# Mutating a nanobody against a Legionellales notch-like protein

The target is a protein from Legionellales annotated as neurogenic locus notch like protein, and the sequence used here may be a single domain of it.

Target sequence: MIKKILLAVTTYLFAFSAFAASSSCPKAMPTDTLLFCNSFKVAARCYCTSSGLPAGLCQNVDEIYLRMIIIYKTLENACHSQKYTGEQDCLDNWRCYLYGGIDSQNRICSSNYTSCPKE

Its binding site is mostly helical, with exposed hydrophobic and aromatic side chains, several charged residues and a few stretches of loop. The binder is a 119-residue nanobody, whose framework carries three variable loops, CDR1 to CDR3.

Starting binder sequence: EVQLVESGGGVVQPGGSLRLSCAASGSISTINNMAWYRQAPGKQRELVALIMFRGSTYSADSVKGRFTISRVNAKDTVYLQMNSLRPEDTALYYCYMVDEDYRSPEEYWGQGTLVTVSS

Predicted starting complex, target first:
Amino acid sequence: MIKKILLAVTTYLFAFSAFAASSSCPKAMPTDTLLFCNSFKVAARCYCTSSGLPAGLCQNVDEIYLRMIIIYKTLENACHSQKYTGEQDCLDNWRCYLYGGIDSQNRICSSNYTSCPKE
Amino acid sequence: EVQLVESGGGVVQPGGSLRLSCAASGSISTINNMAWYRQAPGKQRELVALIMFRGSTYSADSVKGRFTISRVNAKDTVYLQMNSLRPEDTALYYCYMVDEDYRSPEEYWGQGTLVTVSS
Repeated sequence: MIKKILLAVTTYLFAFSAFAASSSCPKAMPTDTLLFCNSFKVAARCYCTSSGLPAGLCQNVDEIYLRMIIIYKTLENACHSQKYTGEQDCLDNWRCYLYGGIDSQNRICSSNYTSCPKE
Repeated sequence: EVQLVESGGGVVQPGGSLRLSCAASGSISTINNMAWYRQAPGKQRELVALIMFRGSTYSADSVKGRFTISRVNAKDTVYLQMNSLRPEDTALYYCYMVDEDYRSPEEYWGQGTLVTVSS
């Protein structure tokens, strides 16, 4: 009985890890396009639900970021840990969305330096 | 270099209140997240509350409803309002900042301010 319980727990943990790595979410438009903010919002919500969280916890993009920072402390750590995009794309998209300005490739966030609207 | 200086710790009776302050100084980007951590003797340092650059906040379940993090003026000063204090809140409280500058995100810790809740 005890051995069967231990095996079930191990299988359970492994299955959760596998599901968290899967993604079929749309990619955000490039950071320097007018459609970036809305497209990244859609992508980020999809990444959130694809990680196994309920849709209700994935509606506010700022709250998604907050949870990432609670777990990983920095955006750089969070982007190193995720597998939905390349790490640099993760950094550029989040920084443009939250802060605006110019990304690591010298693209002008949203074509006007502005951050995306807070929800 | 950034320096974080905490103040406002002290000895207080159960049910009492304290307000902790953390001032950041030095070469600070305006884009940063700030937090309070605490460490009781023999325990690991734990996140108490966090405030994002864009204003979203988090409080740990153990302090939710009792502690409020806030940020005012220039976003380089953070406060922790601590109400309904309990003996288990006794700890060294650390200010934490992540400077999310595009090129060199860095983490900073204060030296800590002691909070003692006792009869």

Residues are numbered sequentially along each chain, without an antibody numbering scheme. All structures and binding outcomes described here are computational predictions, and none comes from an assay.

In the starting model, the binder's CDR2 covers target Tyr65, Leu66 and Ile70, while CDR3 runs past target Thr74 and Arg95. All three loops meet at target Tyr99. Each candidate carries mutations in the binder and is compared with the parent, the best design up to that point.

## 1. p.Ile31Leu

When p.Ile31Leu is evaluated for its effect on binding, the prediction is strongly unfavorable. In the parent, Ile31 of CDR1 rests against target Tyr99, but with leucine the nanobody cannot be placed reliably. The two side chains are equal in size and differ in where they branch, so shape probably matters here. The starting design remains the parent.

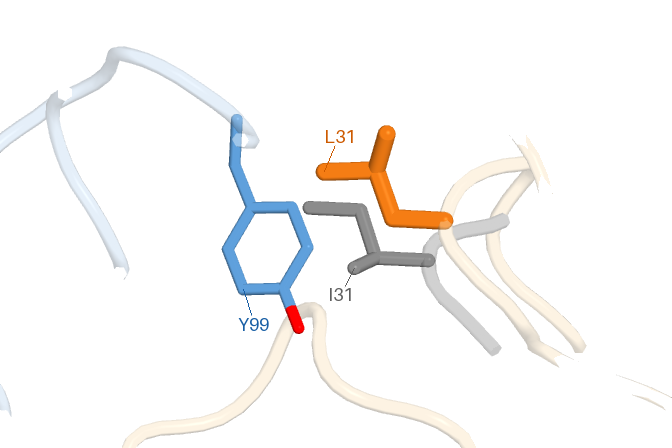
The p.Ile31Leu site beside target Tyr99, with the old side chain in gray, the new one in orange and the target in blue. Only one of the repeated predictions is pictured each time, with dashes for its possible hydrogen bonds; the description keeps to bonds found in a majority of the models.

## 2. p.Tyr102Trp

Here p.Tyr102Trp lowers predicted binding. Tyr102 in CDR3 lies against target Arg95, and tryptophan does too. Aromatic rings often pair well with arginine, yet the larger ring brings no benefit. The contacts do not explain the loss, and the mutation is dropped.

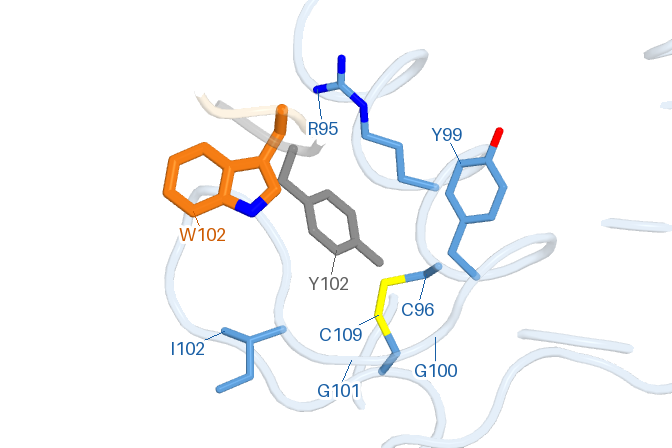
The p.Tyr102Trp site with target Arg95, Tyr99 and neighboring residues.

## 3. p.Ile31Val + p.Arg54Asn

With p.Ile31Val + p.Arg54Asn present, the binder's hold is expected to loosen greatly. The parent's Arg54, in CDR2, forms a salt bridge with target Asp62, hydrogen bonds to the target backbone at Tyr97, Leu98 and Cys116, and lies along target Lys118. Asparagine lacks both its reach and its charge, while valine shortens the CDR1 side chain facing target Tyr99. No dependable bound arrangement emerges, and this discarded pair cannot separate the two effects.

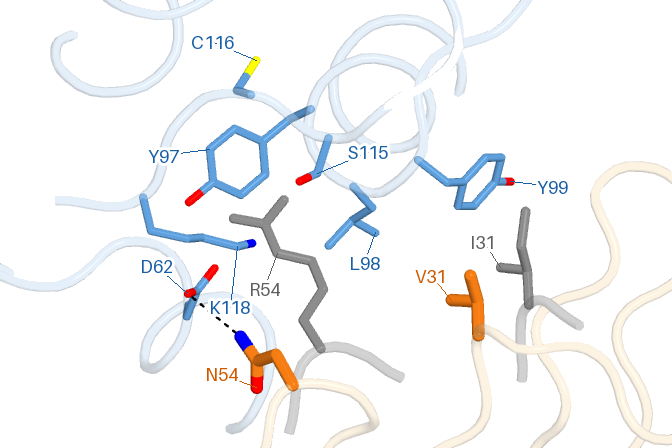
The p.Ile31Val + p.Arg54Asn sites with target residues including Asp62, Leu98, Tyr99 and Lys118.

## 4. p.Ile31Val

The p.Ile31Val variant is predicted to bind much less strongly. Valine still touches target Tyr99, so the contacts alone do not account for the cost of removing one methyl group. This mutation is damaging by itself, which leaves the effect of p.Arg54Asn in candidate 3 unknown. Binder Ile31 stays.

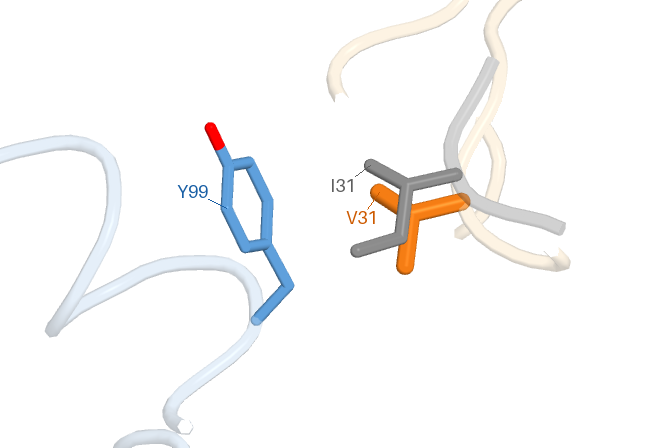
The p.Ile31Val site next to target Tyr99.

## 5. p.Gly55Tyr + p.Tyr96Arg

Judged against the parent, the modelled hold of p.Gly55Tyr + p.Tyr96Arg is far looser. In the parent, Gly55 of CDR2 has no stable target contact, and Tyr96 at the base of CDR3 leans on target Lys73. The candidate's position on the target is uncertain. Arginine might repel the lysine, or replacing the flexible glycine might strain CDR2. Neither mutation is kept.

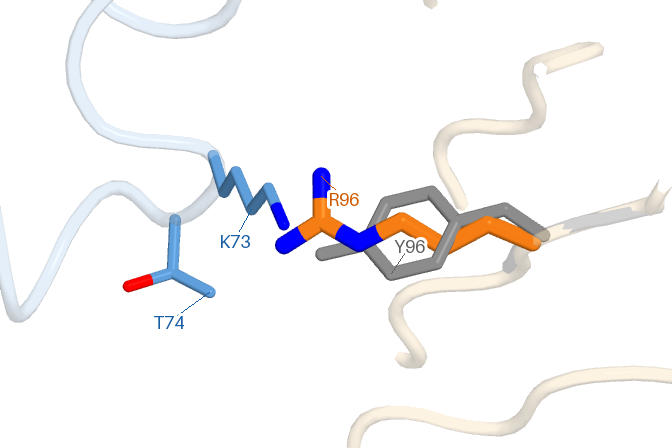
The p.Tyr96Arg site near target Lys73 and Thr74, with the variant overlaid on the parent's pose.

## 6. p.Ser56His + p.Tyr96Ile

The computed verdict on binding for p.Ser56His + p.Tyr96Ile is strongly unfavorable. Ser56 in CDR2 only grazes target Asp62, Glu63 and Leu66, where histidine may be too bulky. Isoleucine, meanwhile, removes the ring that meets target Lys73. Without a trustworthy model of the complex or a separate test of each mutation, the cause stays open. The parent is unchanged.

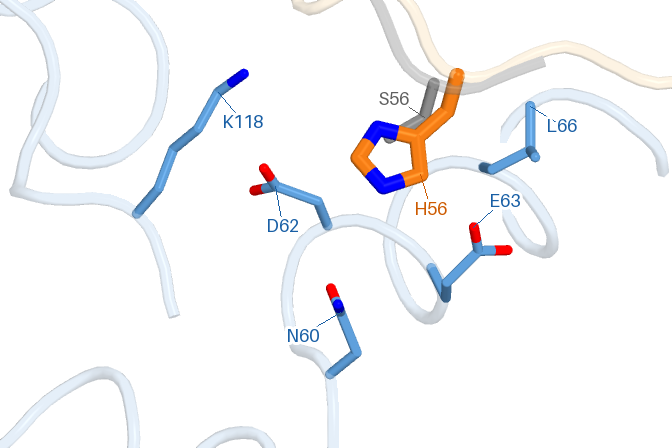
The p.Ser56His site with target residues including Asp62, Glu63 and Leu66.

## 7. p.Tyr96His

Here p.Tyr96His reduces computed binding. The binder's Tyr96 lies against target Lys73, whereas histidine makes no lasting contact. A tyrosine ring offers a broad face to lysine's long side chain, and the smaller, more polar ring probably does this less well. The tyrosine is retained.

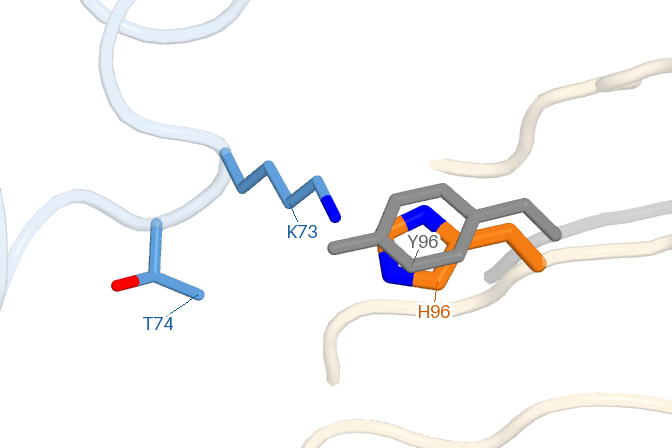
The p.Tyr96His site beside target Lys73 and Thr74.

## 8. p.Glu100Thr

Once p.Glu100Thr is in place, the binder's hold is predicted to loosen sharply. Glu100 in CDR3 hydrogen bonds to the backbone of target Leu75 and sits against target Tyr99. The threonine variant has no well-defined placement. A plausible reading is that threonine, although polar, is too short to reach that backbone. The glutamate stays.

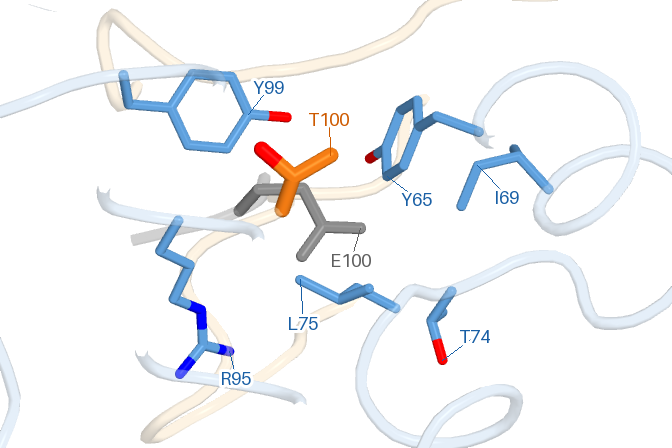
The p.Glu100Thr variant overlaid on the parent's pose, with target residues including Thr74, Leu75 and Tyr99.

## 9. p.Gly55Gln + p.Tyr102Glu

The p.Gly55Gln + p.Tyr102Glu variant is expected to bind far less strongly. Replacing binder Tyr102 with glutamate could in principle give target Arg95 a salt bridge partner, but the model is too uncertain to show any contacts. Binder Gly55, which has no regular partner on the target, again gains a side chain. Either change could be responsible, and both are dropped.

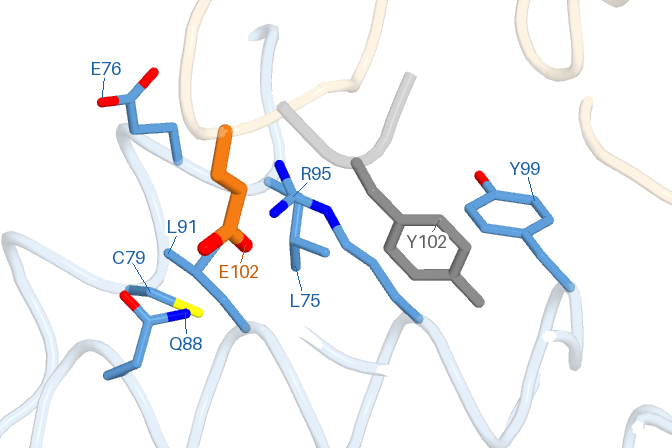
The p.Tyr102Glu site with target residues including Glu76, Leu91 and Arg95, the variant overlaid on the parent's pose.

## 10. p.Met52Leu

Compared with the parent, p.Met52Leu has a far firmer predicted hold. Met52 in CDR2 touches target Tyr65 and Leu66. Leucine keeps those contacts and adds target Ile69, which the binder's Leu50 now meets as well. The branched, less flexible side chain appears to fit this hydrophobic helix face more snugly. This candidate becomes the parent.

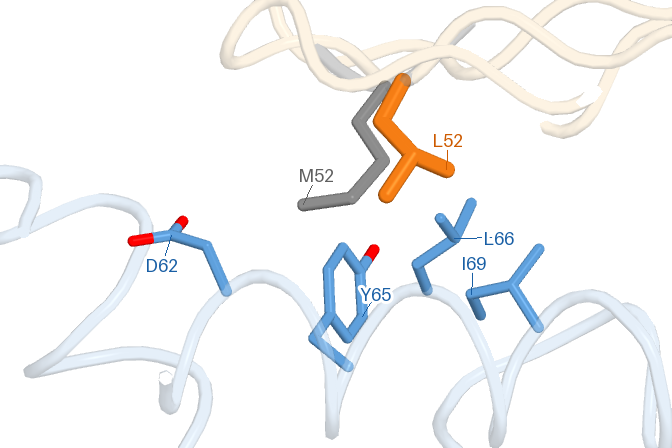
The p.Met52Leu site with target Asp62, Tyr65, Leu66 and Ile69.

## 11. p.Glu100Val

Evaluated for its effect on binding, p.Glu100Val receives a strongly unfavorable prediction. Valine's side chain cannot reproduce the hydrogen bond from binder Glu100 to the backbone of target Leu75, and the candidate finds no convincing position. Threonine and valine are both short and branched near the backbone, so together they suggest a need for glutamate's length, its carboxylate or both. The mutation is not carried forward.

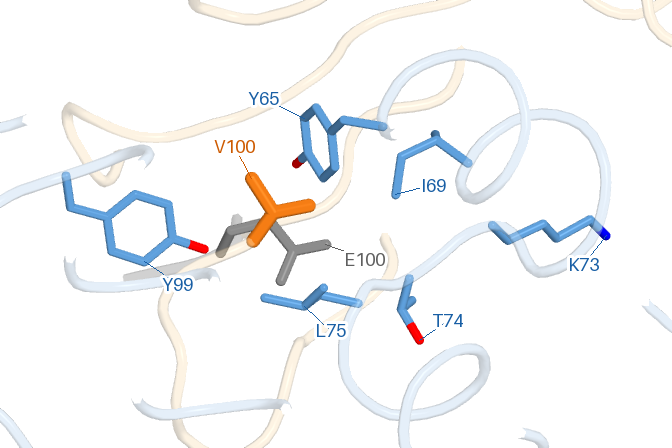
The p.Glu100Val variant overlaid on the parent's pose, near target Thr74, Leu75, Tyr99 and their neighbors.

## 12. p.Thr30Arg + p.Tyr102Arg

Here p.Thr30Arg + p.Tyr102Arg raises predicted binding. Position 30 in CDR1 makes no persistent target contact before or after. Binder Tyr102 only brushes target Arg95 in the parent, whereas Arg102 hydrogen bonds to it through the binder's backbone, as Glu100 and Asp101 now do too. Binder Arg103 gains a salt bridge with target Asp92, while binder Arg54 loses its bond to the backbone of target Tyr97.

The pattern suggests that CDR3 settles more closely against the helix, though neither mutation is tested alone. Both pass into the new parent.

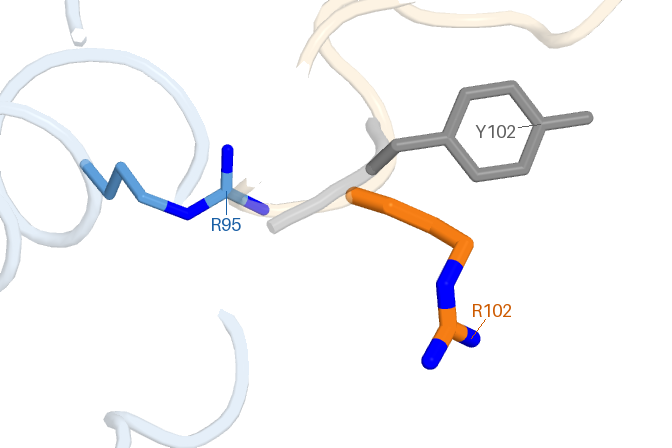
The p.Tyr102Arg site beside target Arg95.

## 13. p.Ile31Phe

With p.Ile31Phe present, the modelled hold loosens. Phenylalanine loses isoleucine's contact with target Tyr99, and binder Asn32 engages that tyrosine instead. Binder Asn33 trades its hydrogen bond to target Tyr65 for contact with target Ile69, and binder Glu100 parts from target Arg95 and Tyr99. The large ring seems to rearrange its surroundings, again pointing to a close fit for isoleucine, which is kept.

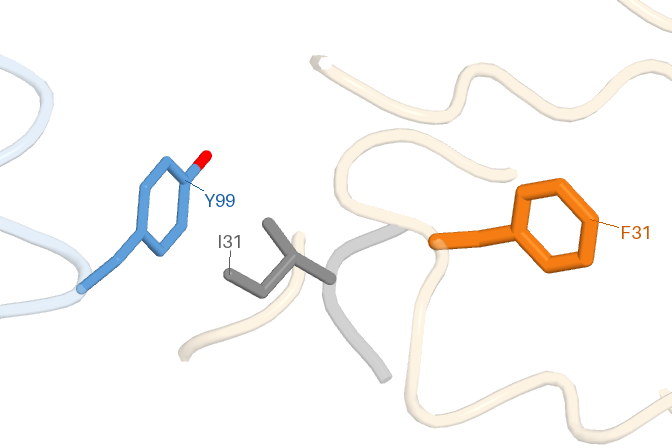
The p.Ile31Phe site next to target Tyr99.

## 14. p.Leu52Met

The p.Leu52Met variant is predicted to bind much less strongly. Restoring methionine keeps contact with target Tyr65 and Leu66 but exchanges Ile69 for Asp62. In CDR3, Glu100 and Asp101 lose their backbone bonds to target Arg95, and Arg103 loses its salt bridge with target Asp92.

New contacts, from binder Tyr96 to target Lys73 and from binder Arg102 to target Arg95 and Gly100, evidently do not compensate. Leucine is thus favored in two sequence backgrounds, and it stays.

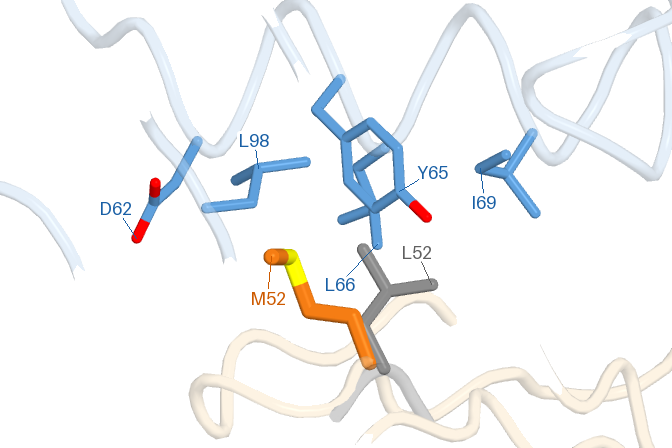
The p.Leu52Met site with target Asp62, Tyr65, Leu66, Ile69 and Leu98.

## 15. p.Arg102Ser

Judged against the parent, the predicted hold of p.Arg102Ser is about the same. Serine preserves the backbone hydrogen bond to target Arg95, and binder Arg54 regains its bond to the backbone of target Tyr97. A main-chain bond does not require arginine, which may explain the tolerance. It also hints that candidate 12 owes little to the positive charge at position 102. With no clear gain, the parent keeps Arg102.

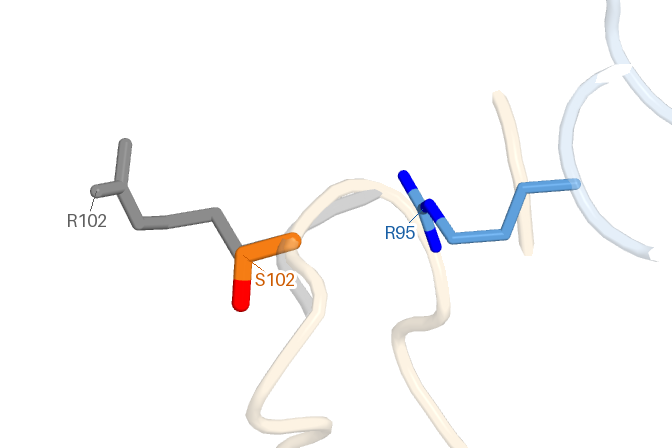
The p.Arg102Ser site beside target Arg95.

## 16. p.Leu52Phe + p.Arg103His

For p.Leu52Phe + p.Arg103His, the computed effect on binding is strongly unfavorable. The parent's Leu52 fits against target Tyr65, Leu66 and Ile69. Its Arg103 pairs with target Asp92 and lies along target Leu91, Ser104 and the like-charged Arg95. The candidate yields no reliable complex. Phenylalanine may crowd the helix, and the shorter, mostly neutral histidine may forfeit the salt bridge, but their effects cannot be separated. Neither is adopted.

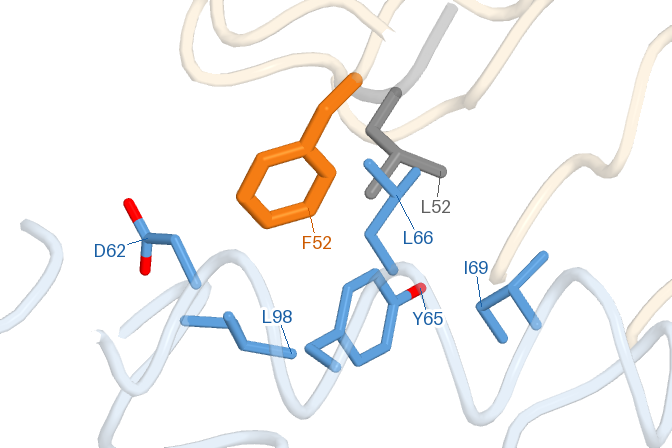
The p.Leu52Phe site with target Asp62, Tyr65, Leu66, Ile69 and Leu98.

## The resulting design

The best design is candidate 12, which carries p.Thr30Arg + p.Met52Leu + p.Tyr102Arg relative to the start. Its predicted binding is far better than the starting design's, and its interface is modelled with confidence.

Final binder sequence: EVQLVESGGGVVQPGGSLRLSCAASGSISRINNMAWYRQAPGKQRELVALILFRGSTYSADSVKGRFTISRVNAKDTVYLQMNSLRPEDTALYYCYMVDEDRRSPEEYWGQGTLVTVSS

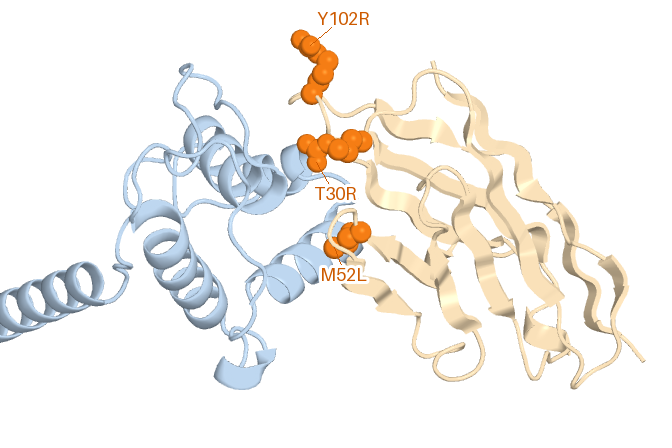
The final complex, with the target in pale blue, the binder in pale orange and the side chains of p.Thr30Arg + p.Met52Leu + p.Tyr102Arg as orange spheres.

## What this target wants from a binder

The predictions favor closely fitted hydrophobic side chains over target Tyr65, Leu66, Ile69 and Ile70. Leucine at binder position 52 is the clearest preference, with binder Leu47, Leu50 and Tyr58 covering the same patch. Beside target Tyr99, binder position 31 favors isoleucine over leucine, valine and phenylalanine.

Around that patch, the favored design uses long, charged side chains. Binder Glu100 reaches the backbone of target Leu75, while binder Arg54 and Arg103 pair with target Asp62 and Asp92, respectively. Neither arginine is mutated alone, so the case for them rests mainly on their contacts. Binder position 102 meets target Arg95 through its backbone and accepts arginine or serine.

The predictions argue against methionine at binder position 52, short branched residues at 100 and tryptophan at 102. They also favor tyrosine over histidine at 96 in the starting design, although its contact with target Lys73 is absent from the final model. Larger residues at binder positions 55 and 56 call for caution, with the caveat that they fare poorly here only in combination with other mutations and are never tested alone.